Engineer: The target is the exodeoxyribonuclease 7 small subunit from Hahellaceae: MKLADFENTLQQLEGLVQKLERGDLSLDESLSVYEQGISLSRHCQQALQTAEQKVTLLSREAIAALQKSGDGKVPTPEEEAGR

The starting design is an antibody Fv, numbered sequentially along each chain: VH: EVQLQQSGPELVKPGASVKMSCKASGYIFTRRSMHWVKQKPGQGLEWIGYINPRNGNTKYNEKFKGKATLTSDKSSSTAYMELSSLTSEDSAVYYCARDSTFRYWGQGTLVTVSA VL: DIVMTQSPATLSVTPGDRVSLSCRASQSILDYLHWYRQKSHESPRLLIKYAKRLNSGIPSRFSGSGSGSDFTLSINSVEPEDVGVYYCQNDLGIPLTFGSGTKLEIK

Predicted complex (target, then binder):
Amino acid sequence: MKLADFENTLQQLEGLVQKLERGDLSLDESLSVYEQGISLSRHCQQALQTAEQKVTLLSREAIAALQKSGDGKVPTPEEEAGR
Amino acid sequence: EVQLQQSGPELVKPGASVKMSCKASGYIFTRRSMHWVKQKPGQGLEWIGYINPRNGNTKYNEKFKGKATLTSDKSSSTAYMELSSLTSEDSAVYYCARDSTFRYWGQGTLVTVSA
Amino acid sequence: DIVMTQSPATLSVTPGDRVSLSCRASQSILDYLHWYRQKSHESPRLLIKYAKRLNSGIPSRFSGSGSGSDFTLSINSVEPEDVGVYYCQNDLGIPLTFGSGTKLEIK
């Protein structure tokens, strides 16, 4: 999921919450909106987990590159700030 | 059997205010939000906002904040909209509509702002 | 604000023609899109809700398709009573927004 897609998904979630607050929906409509909200929330959680795994991999690659440079300093994963 | 009956046409001067009504029947008034929509002559539709009659909560299109005020009266099953500081840009038909799918519409209230 | 773009602006047809009206949202609105027809001097009338569901009392010649940001209203055999302006409406998020409309005319 690209950053733009993630931001759009958050806007969709905000829209769904607003629909539930408006007092416009039947029970069936409310359940459908709630179900879509859970699905979008799970999608966002998966995208965040994927980004965390990429940061971990890049931290390992940075450590490997510093080891090849040969001065013996090795940053820990905690010292690398993710974006 | 759901009916939304709006108040009659208004001819008003610039700078004045107008308050129009939308009387609901055929359903439990407090169970559904009432929306308001503007249509200038020969033009499209513009959402103004809604009121939830159960708790009085409102949301407005930012374009209409300070222009429109939505209220309701549970005892008469009537929603109201007041437009303030009228200009020629406010000349339009104003509809009330129930629910965000707008299944039920009032007949419209024509507001004409004329010097 | 989610901008709703309708095309064409005007559509002139012969009774019996199959027609398609386009509506595009500036960002995905899932299936929270509704279609209305407004005849001259009347309030709008709901035709299709949630992109694809035909509203009660609407003839089966009307149908809706699409999801996300691209939507289509189809009339499989236009009748003279179908003359009017057709609007699509975003129902995801605040403000609720409408397209500028497609005017359907009989030649």

How does it sit?

Analyst: VH meets the target's R22 and the following loop, G23 and D24. VL lies across the helices: VL Y32 rests against target L16, K19, V33 and Q36, VL Y50 hydrogen-bonds to target E29, and VL D91 forms salt bridges with target K19 and R22. Every structure and outcome here is computed, with no measurements behind it.

Engineer: The first trial is VH R31D. How does it compare with the start?

Analyst: Predicted affinity matches closely, so the start remains the parent. Either residue only grazes target G23 from CDR-H1, which probably explains why reversing the charge matters so little.

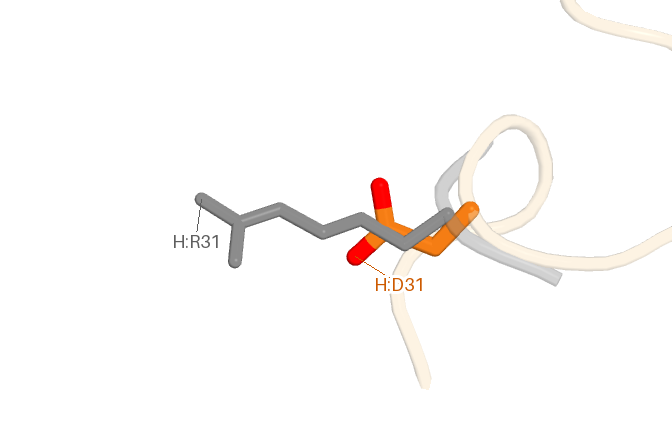
VH R31D, with no target residue near enough to draw; close-ups show old side chains gray, new ones orange and target residues blue. The close-ups each come from a single predicted structure, whose polar contacts are dashed; the description keeps to bonds found in a majority of the models.

Engineer: Are VL D31N and L96Y bad news for binding?

Analyst: No, predicted binding rises, and both carry forward. Each position previously just brushed the target. Now VL N31 in CDR-L1 hydrogen-bonds to target Q36, amide to amide, while VL Y96 in CDR-L3 hydrogen-bonds to target R22. Either or both could be responsible.

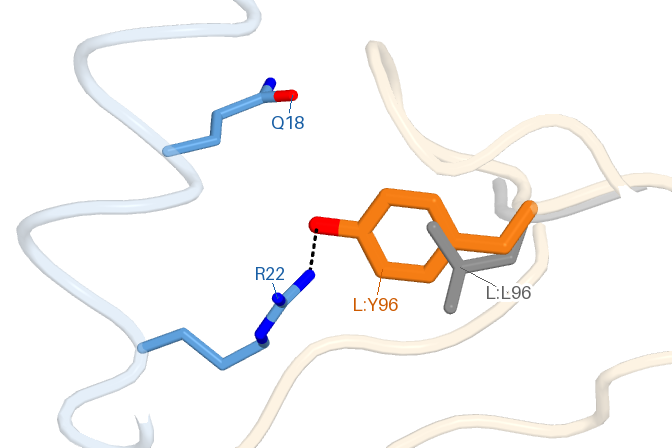
VL L96Y with target Q18 and R22.

Engineer: Is binding enhanced by VH S33N with VL Y50F?

Analyst: No, it is predicted to diminish. VH N33 adds hydrogen bonds to target R22 and D24, but phenylalanine lacks the hydroxyl of VL Y50, and this CDR-L2 position loses both its bond and its packing with target E29. That is a plausible cause, though VL N31 also loses its bond.

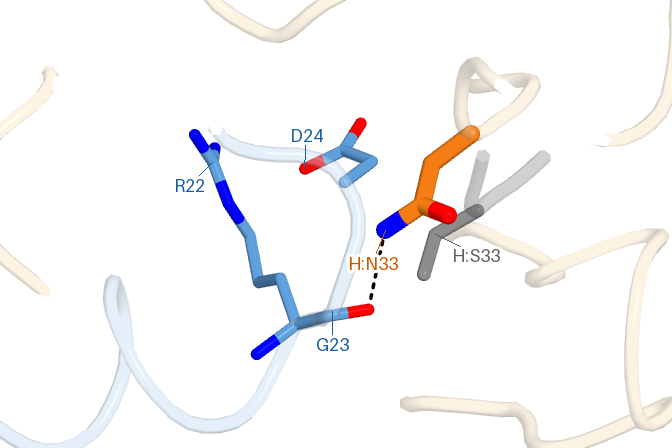
VH S33N with target R22, G23 and D24.

Engineer: How does VH S33A compare with the parent?

Analyst: It is a close match in predicted affinity and is not adopted. Serine packs against target R22 and D24; alanine still meets R22 and bonds to D24 through its backbone. The hydroxyl seems dispensable.

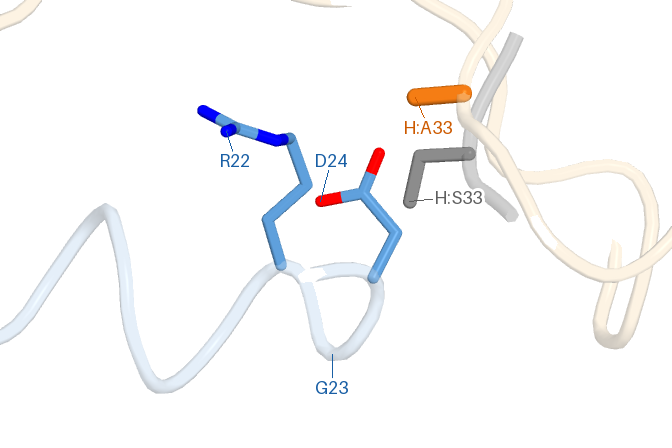
VH S33A with target R22, G23 and D24.

Engineer: Do VL Y32H and G93F hurt?

Analyst: No, computed binding improves, making this the parent. VL H32 gives up tyrosine's contact with target V33 but keeps L16, K19 and Q36, adding a hydrogen bond to K19. VL F93 lays a ring against target Q11 and Q12, whereas glycine only skimmed G15 and Q18. The added bond and packing may together outweigh three backbone hydrogen bonds lost elsewhere.

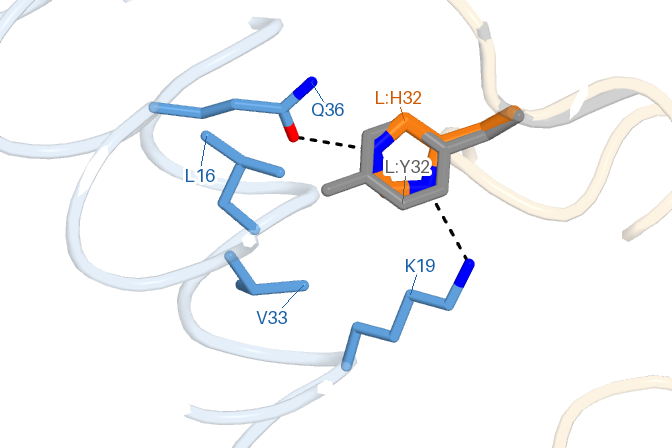
VL Y32H with target L16, K19, V33 and Q36.

Engineer: Do VH S33Y and N52D strengthen binding?

Analyst: No, the prediction is weaker. VH Y33 keeps serine's bond to the target R22 backbone and adds packing, but VH D52 loses asparagine's light touch on target E21 through G23. VH H35 and S100 lose contacts too. Bulk at this loop, or an acid near target E21, may be unwelcome.

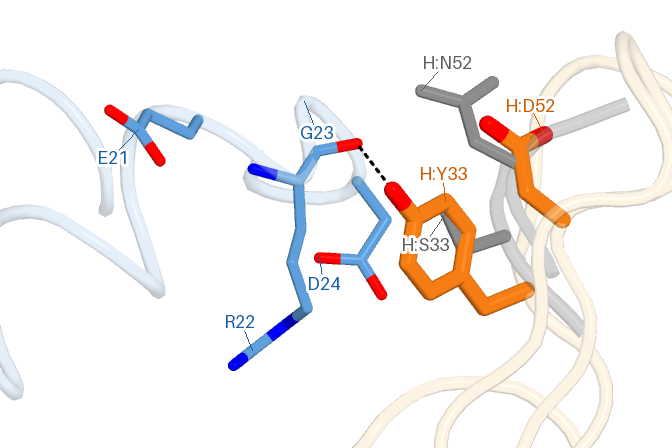
VH S33Y and N52D with target E21, R22, G23 and D24.

Engineer: Where does VL Q27N with L30Y stand against the parent?

Analyst: It falls far short in predicted affinity. VL position 27 makes only glancing contact either way. VL L30 fits against target Q12 and L16, whereas tyrosine lies against Q36 and L40. Several VH contacts with target R22 disappear, suggesting that the larger ring shifts the fit.

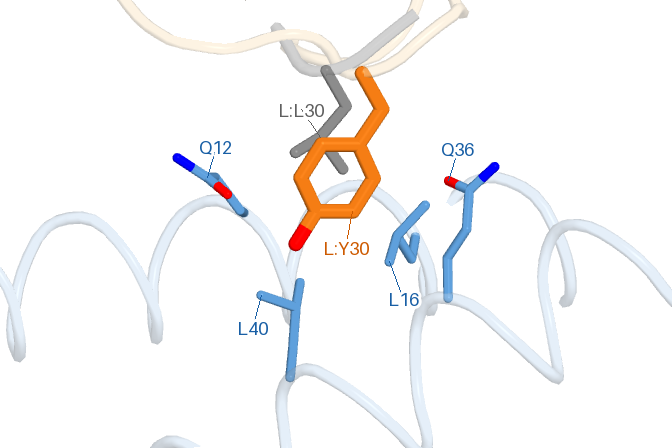
VL L30Y with target Q12, L16, Q36 and L40.

Engineer: Is VL L30F with Y50A bad news?

Analyst: Yes, predicted binding suffers badly. VL F30 keeps target Q12 but also trades L16 for Q36 and L40. VL A50 cannot reach target K19 and E29, both hydrogen-bonded by tyrosine. Each edit could contribute.

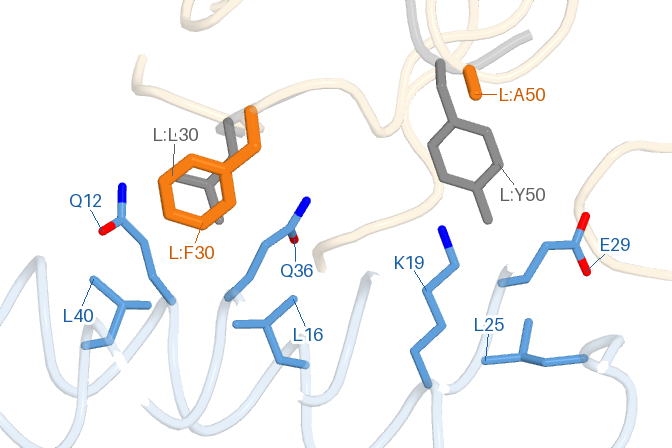
VL L30F and Y50A with target residues including Q12, L16, K19 and E29.

Engineer: Is binding enhanced by VL K52N and F93Y?

Analyst: No, modelled binding is diminished. VL position 52 has no lasting contact before or after, and VL Y93 packs against target Q11 and Q12 as phenylalanine does. VL S28 and L92 each lose a contact with target Q12, but the cause is unclear.

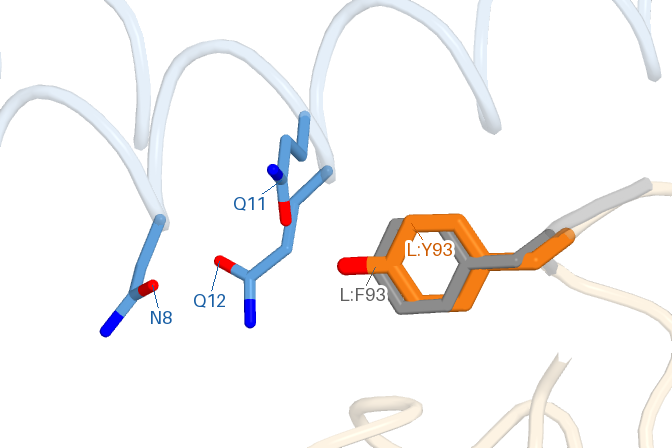
VL F93Y with target N8, Q11 and Q12.

Engineer: How does VH S100A compare?

Analyst: It is predicted to be about level, so the parent stays. In CDR-H3, serine bonds to target R22 and E29 and packs against D24 and L25; alanine makes only faint contact. New bonds from VH N52 and VL D91 may compensate.

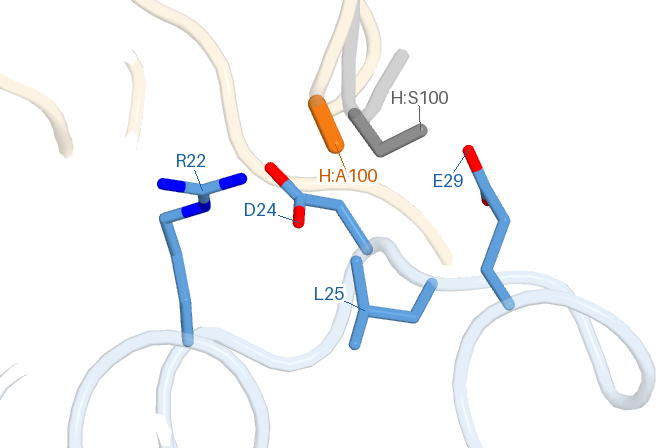
VH S100A with target R22, D24, L25 and E29.

Engineer: Do VH Y50Q and N52Y harm binding?

Analyst: Yes, predicted binding drops. In CDR-H2, glutamine loses the packing of VH Y50 against target R22, and VH Y52, like asparagine, only brushes the loop. VH H35 also leaves R22. Rings suit arginine's flat end, so uncovering it may be the cost.

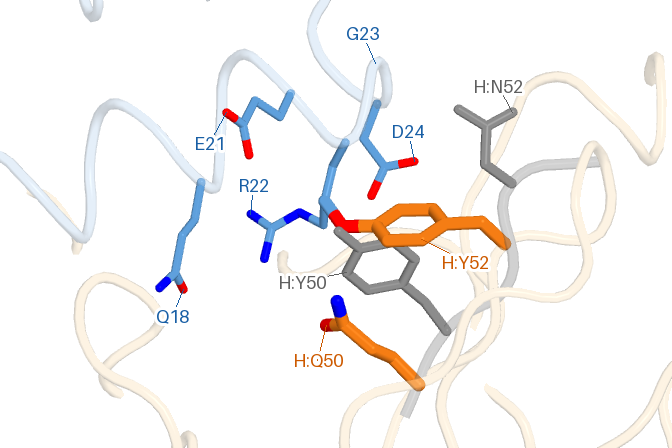
VH Y50Q and N52Y with target Q18 and E21 through D24.

Engineer: Does VH D99G enhance binding?

Analyst: Yes, the prediction is enhanced, and this becomes the parent. The CDR-H3 aspartate sits near target E29, acid beside acid; glycine merely grazes target D24. Relief of repulsion is the likely reason, though the loop may also flex differently.

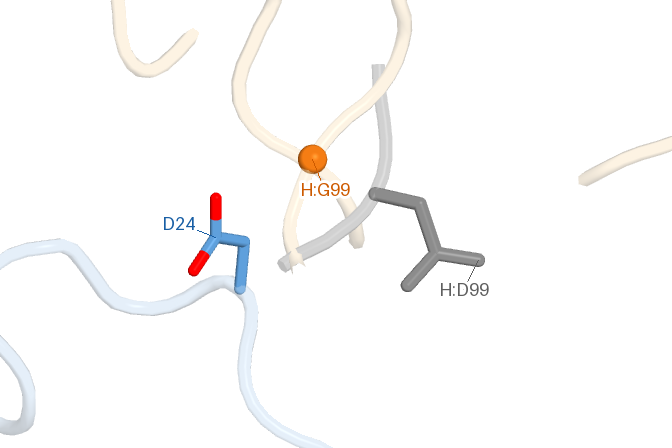
VH D99G with target D24.

Engineer: How do VH S100I and VL S28H compare with that parent?

Analyst: The pair falls short in computed affinity. VH I100 keeps the packing against target D24 and L25 and gains a backbone bond to R22, but cannot bond to E29. VL H28 preserves serine's bonds to target Q12. Since VH A100 is tolerated without the E29 bond, bulk or contacts lost elsewhere with target Q18 and K19 may matter more.

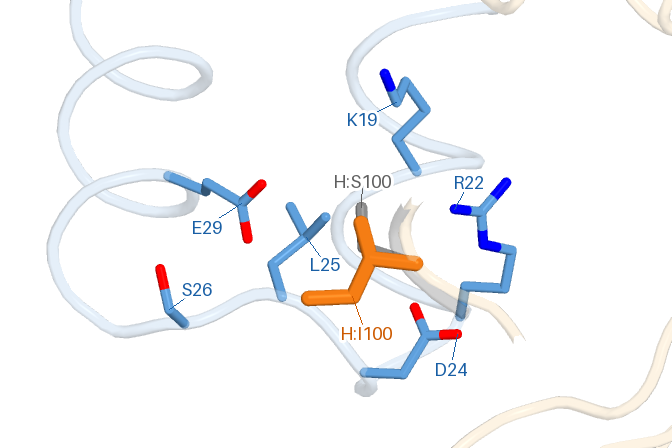
VH S100I with target residues including R22, D24, L25 and E29.

Engineer: Are VH H35Q and Y50D bad for binding?

Analyst: Yes, it suffers in the prediction. VH Q35 loses histidine's packing against target R22 and its bond to D24. VH D50 gains a salt bridge with R22 but gives up tyrosine's packing and its bond to target Q18. One charge pair apparently cannot replace both rings.

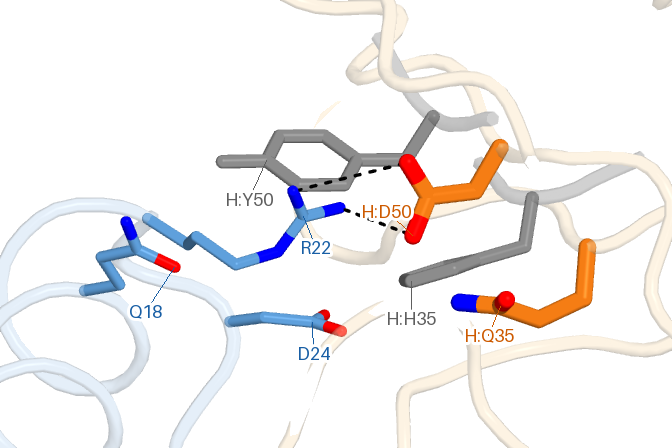
VH H35Q and Y50D with target Q18, R22 and D24.

Engineer: Is binding improved by VH G99L with VL Y50L?

Analyst: No, it is expected to weaken. VH L99 loses even glycine's slight contact. VL L50 only brushes target K19, without tyrosine's bonds to K19 and E29. A greasy side chain seems poorly suited to those charges, though its effect is not isolated.

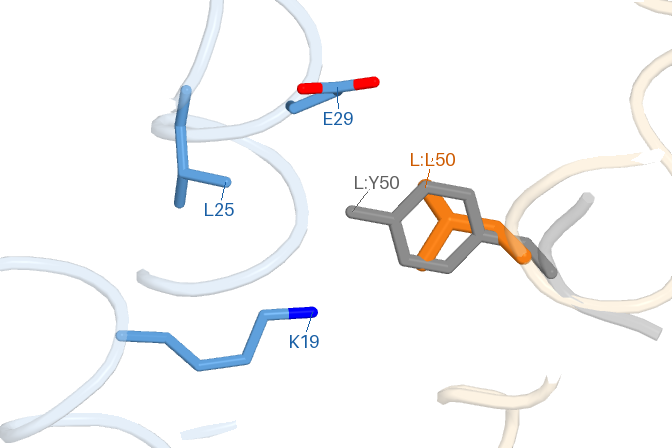
VL Y50L with target K19, L25 and E29.

Engineer: How does VL Y96N compare?

Analyst: It closely matches the parent's predicted affinity and is not adopted. Asparagine loses tyrosine's bond and packing with target R22, and several contacts with target Q18 vanish. The contacts do not explain this tolerance.

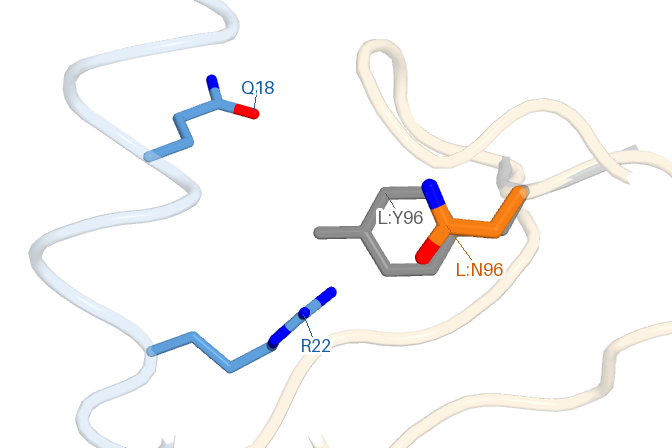
VL Y96N with target Q18 and R22.

Engineer: Which design is best overall?

Analyst: The one carrying VH D99G and VL D31N, Y32H, G93F and L96Y. It is predicted to bind far better than the start, with a confidently modelled interface: VH: EVQLQQSGPELVKPGASVKMSCKASGYIFTRRSMHWVKQKPGQGLEWIGYINPRNGNTKYNEKFKGKATLTSDKSSSTAYMELSSLTSEDSAVYYCARGSTFRYWGQGTLVTVSA VL: DIVMTQSPATLSVTPGDRVSLSCRASQSILNHLHWYRQKSHESPRLLIKYAKRLNSGIPSRFSGSGSGSDFTLSINSVEPEDVGVYYCQNDLFIPYTFGSGTKLEIK

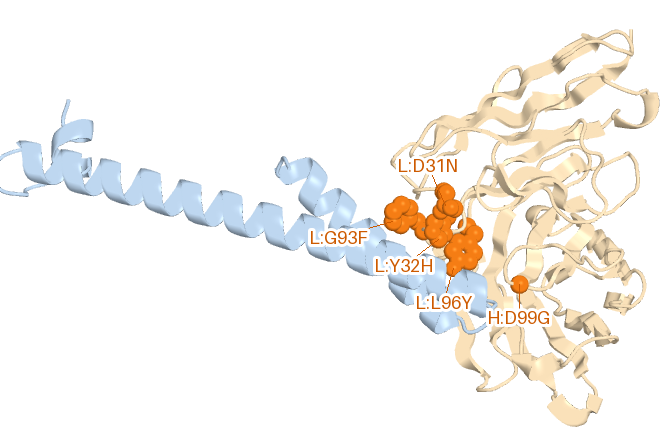
The final complex, target pale blue and binder pale orange, with side chains that differ from the start as orange spheres.

Engineer: What does this target want from a binder?

Analyst: The predictions favor rings at VH H35 and Y50 around target R22, with VL D91 bridging R22 and K19. On the helices they favor hydrogen-bonding side chains at VL N31, H32 and Y50 for target Q36, K19 and E29, plus packing from VL L30, L92 and F93 around target Q11, Q12 and L16. Small residues suit VH positions 33, 99 and 100, while VH 31 and VL 96 tolerate the single edits tried.

The clearest thing to avoid is an acid at VH 99, near target D24 and E29. The predictions also disfavor aromatics at VL 30 and replacing either chain's Y50, although those warnings all come from paired edits.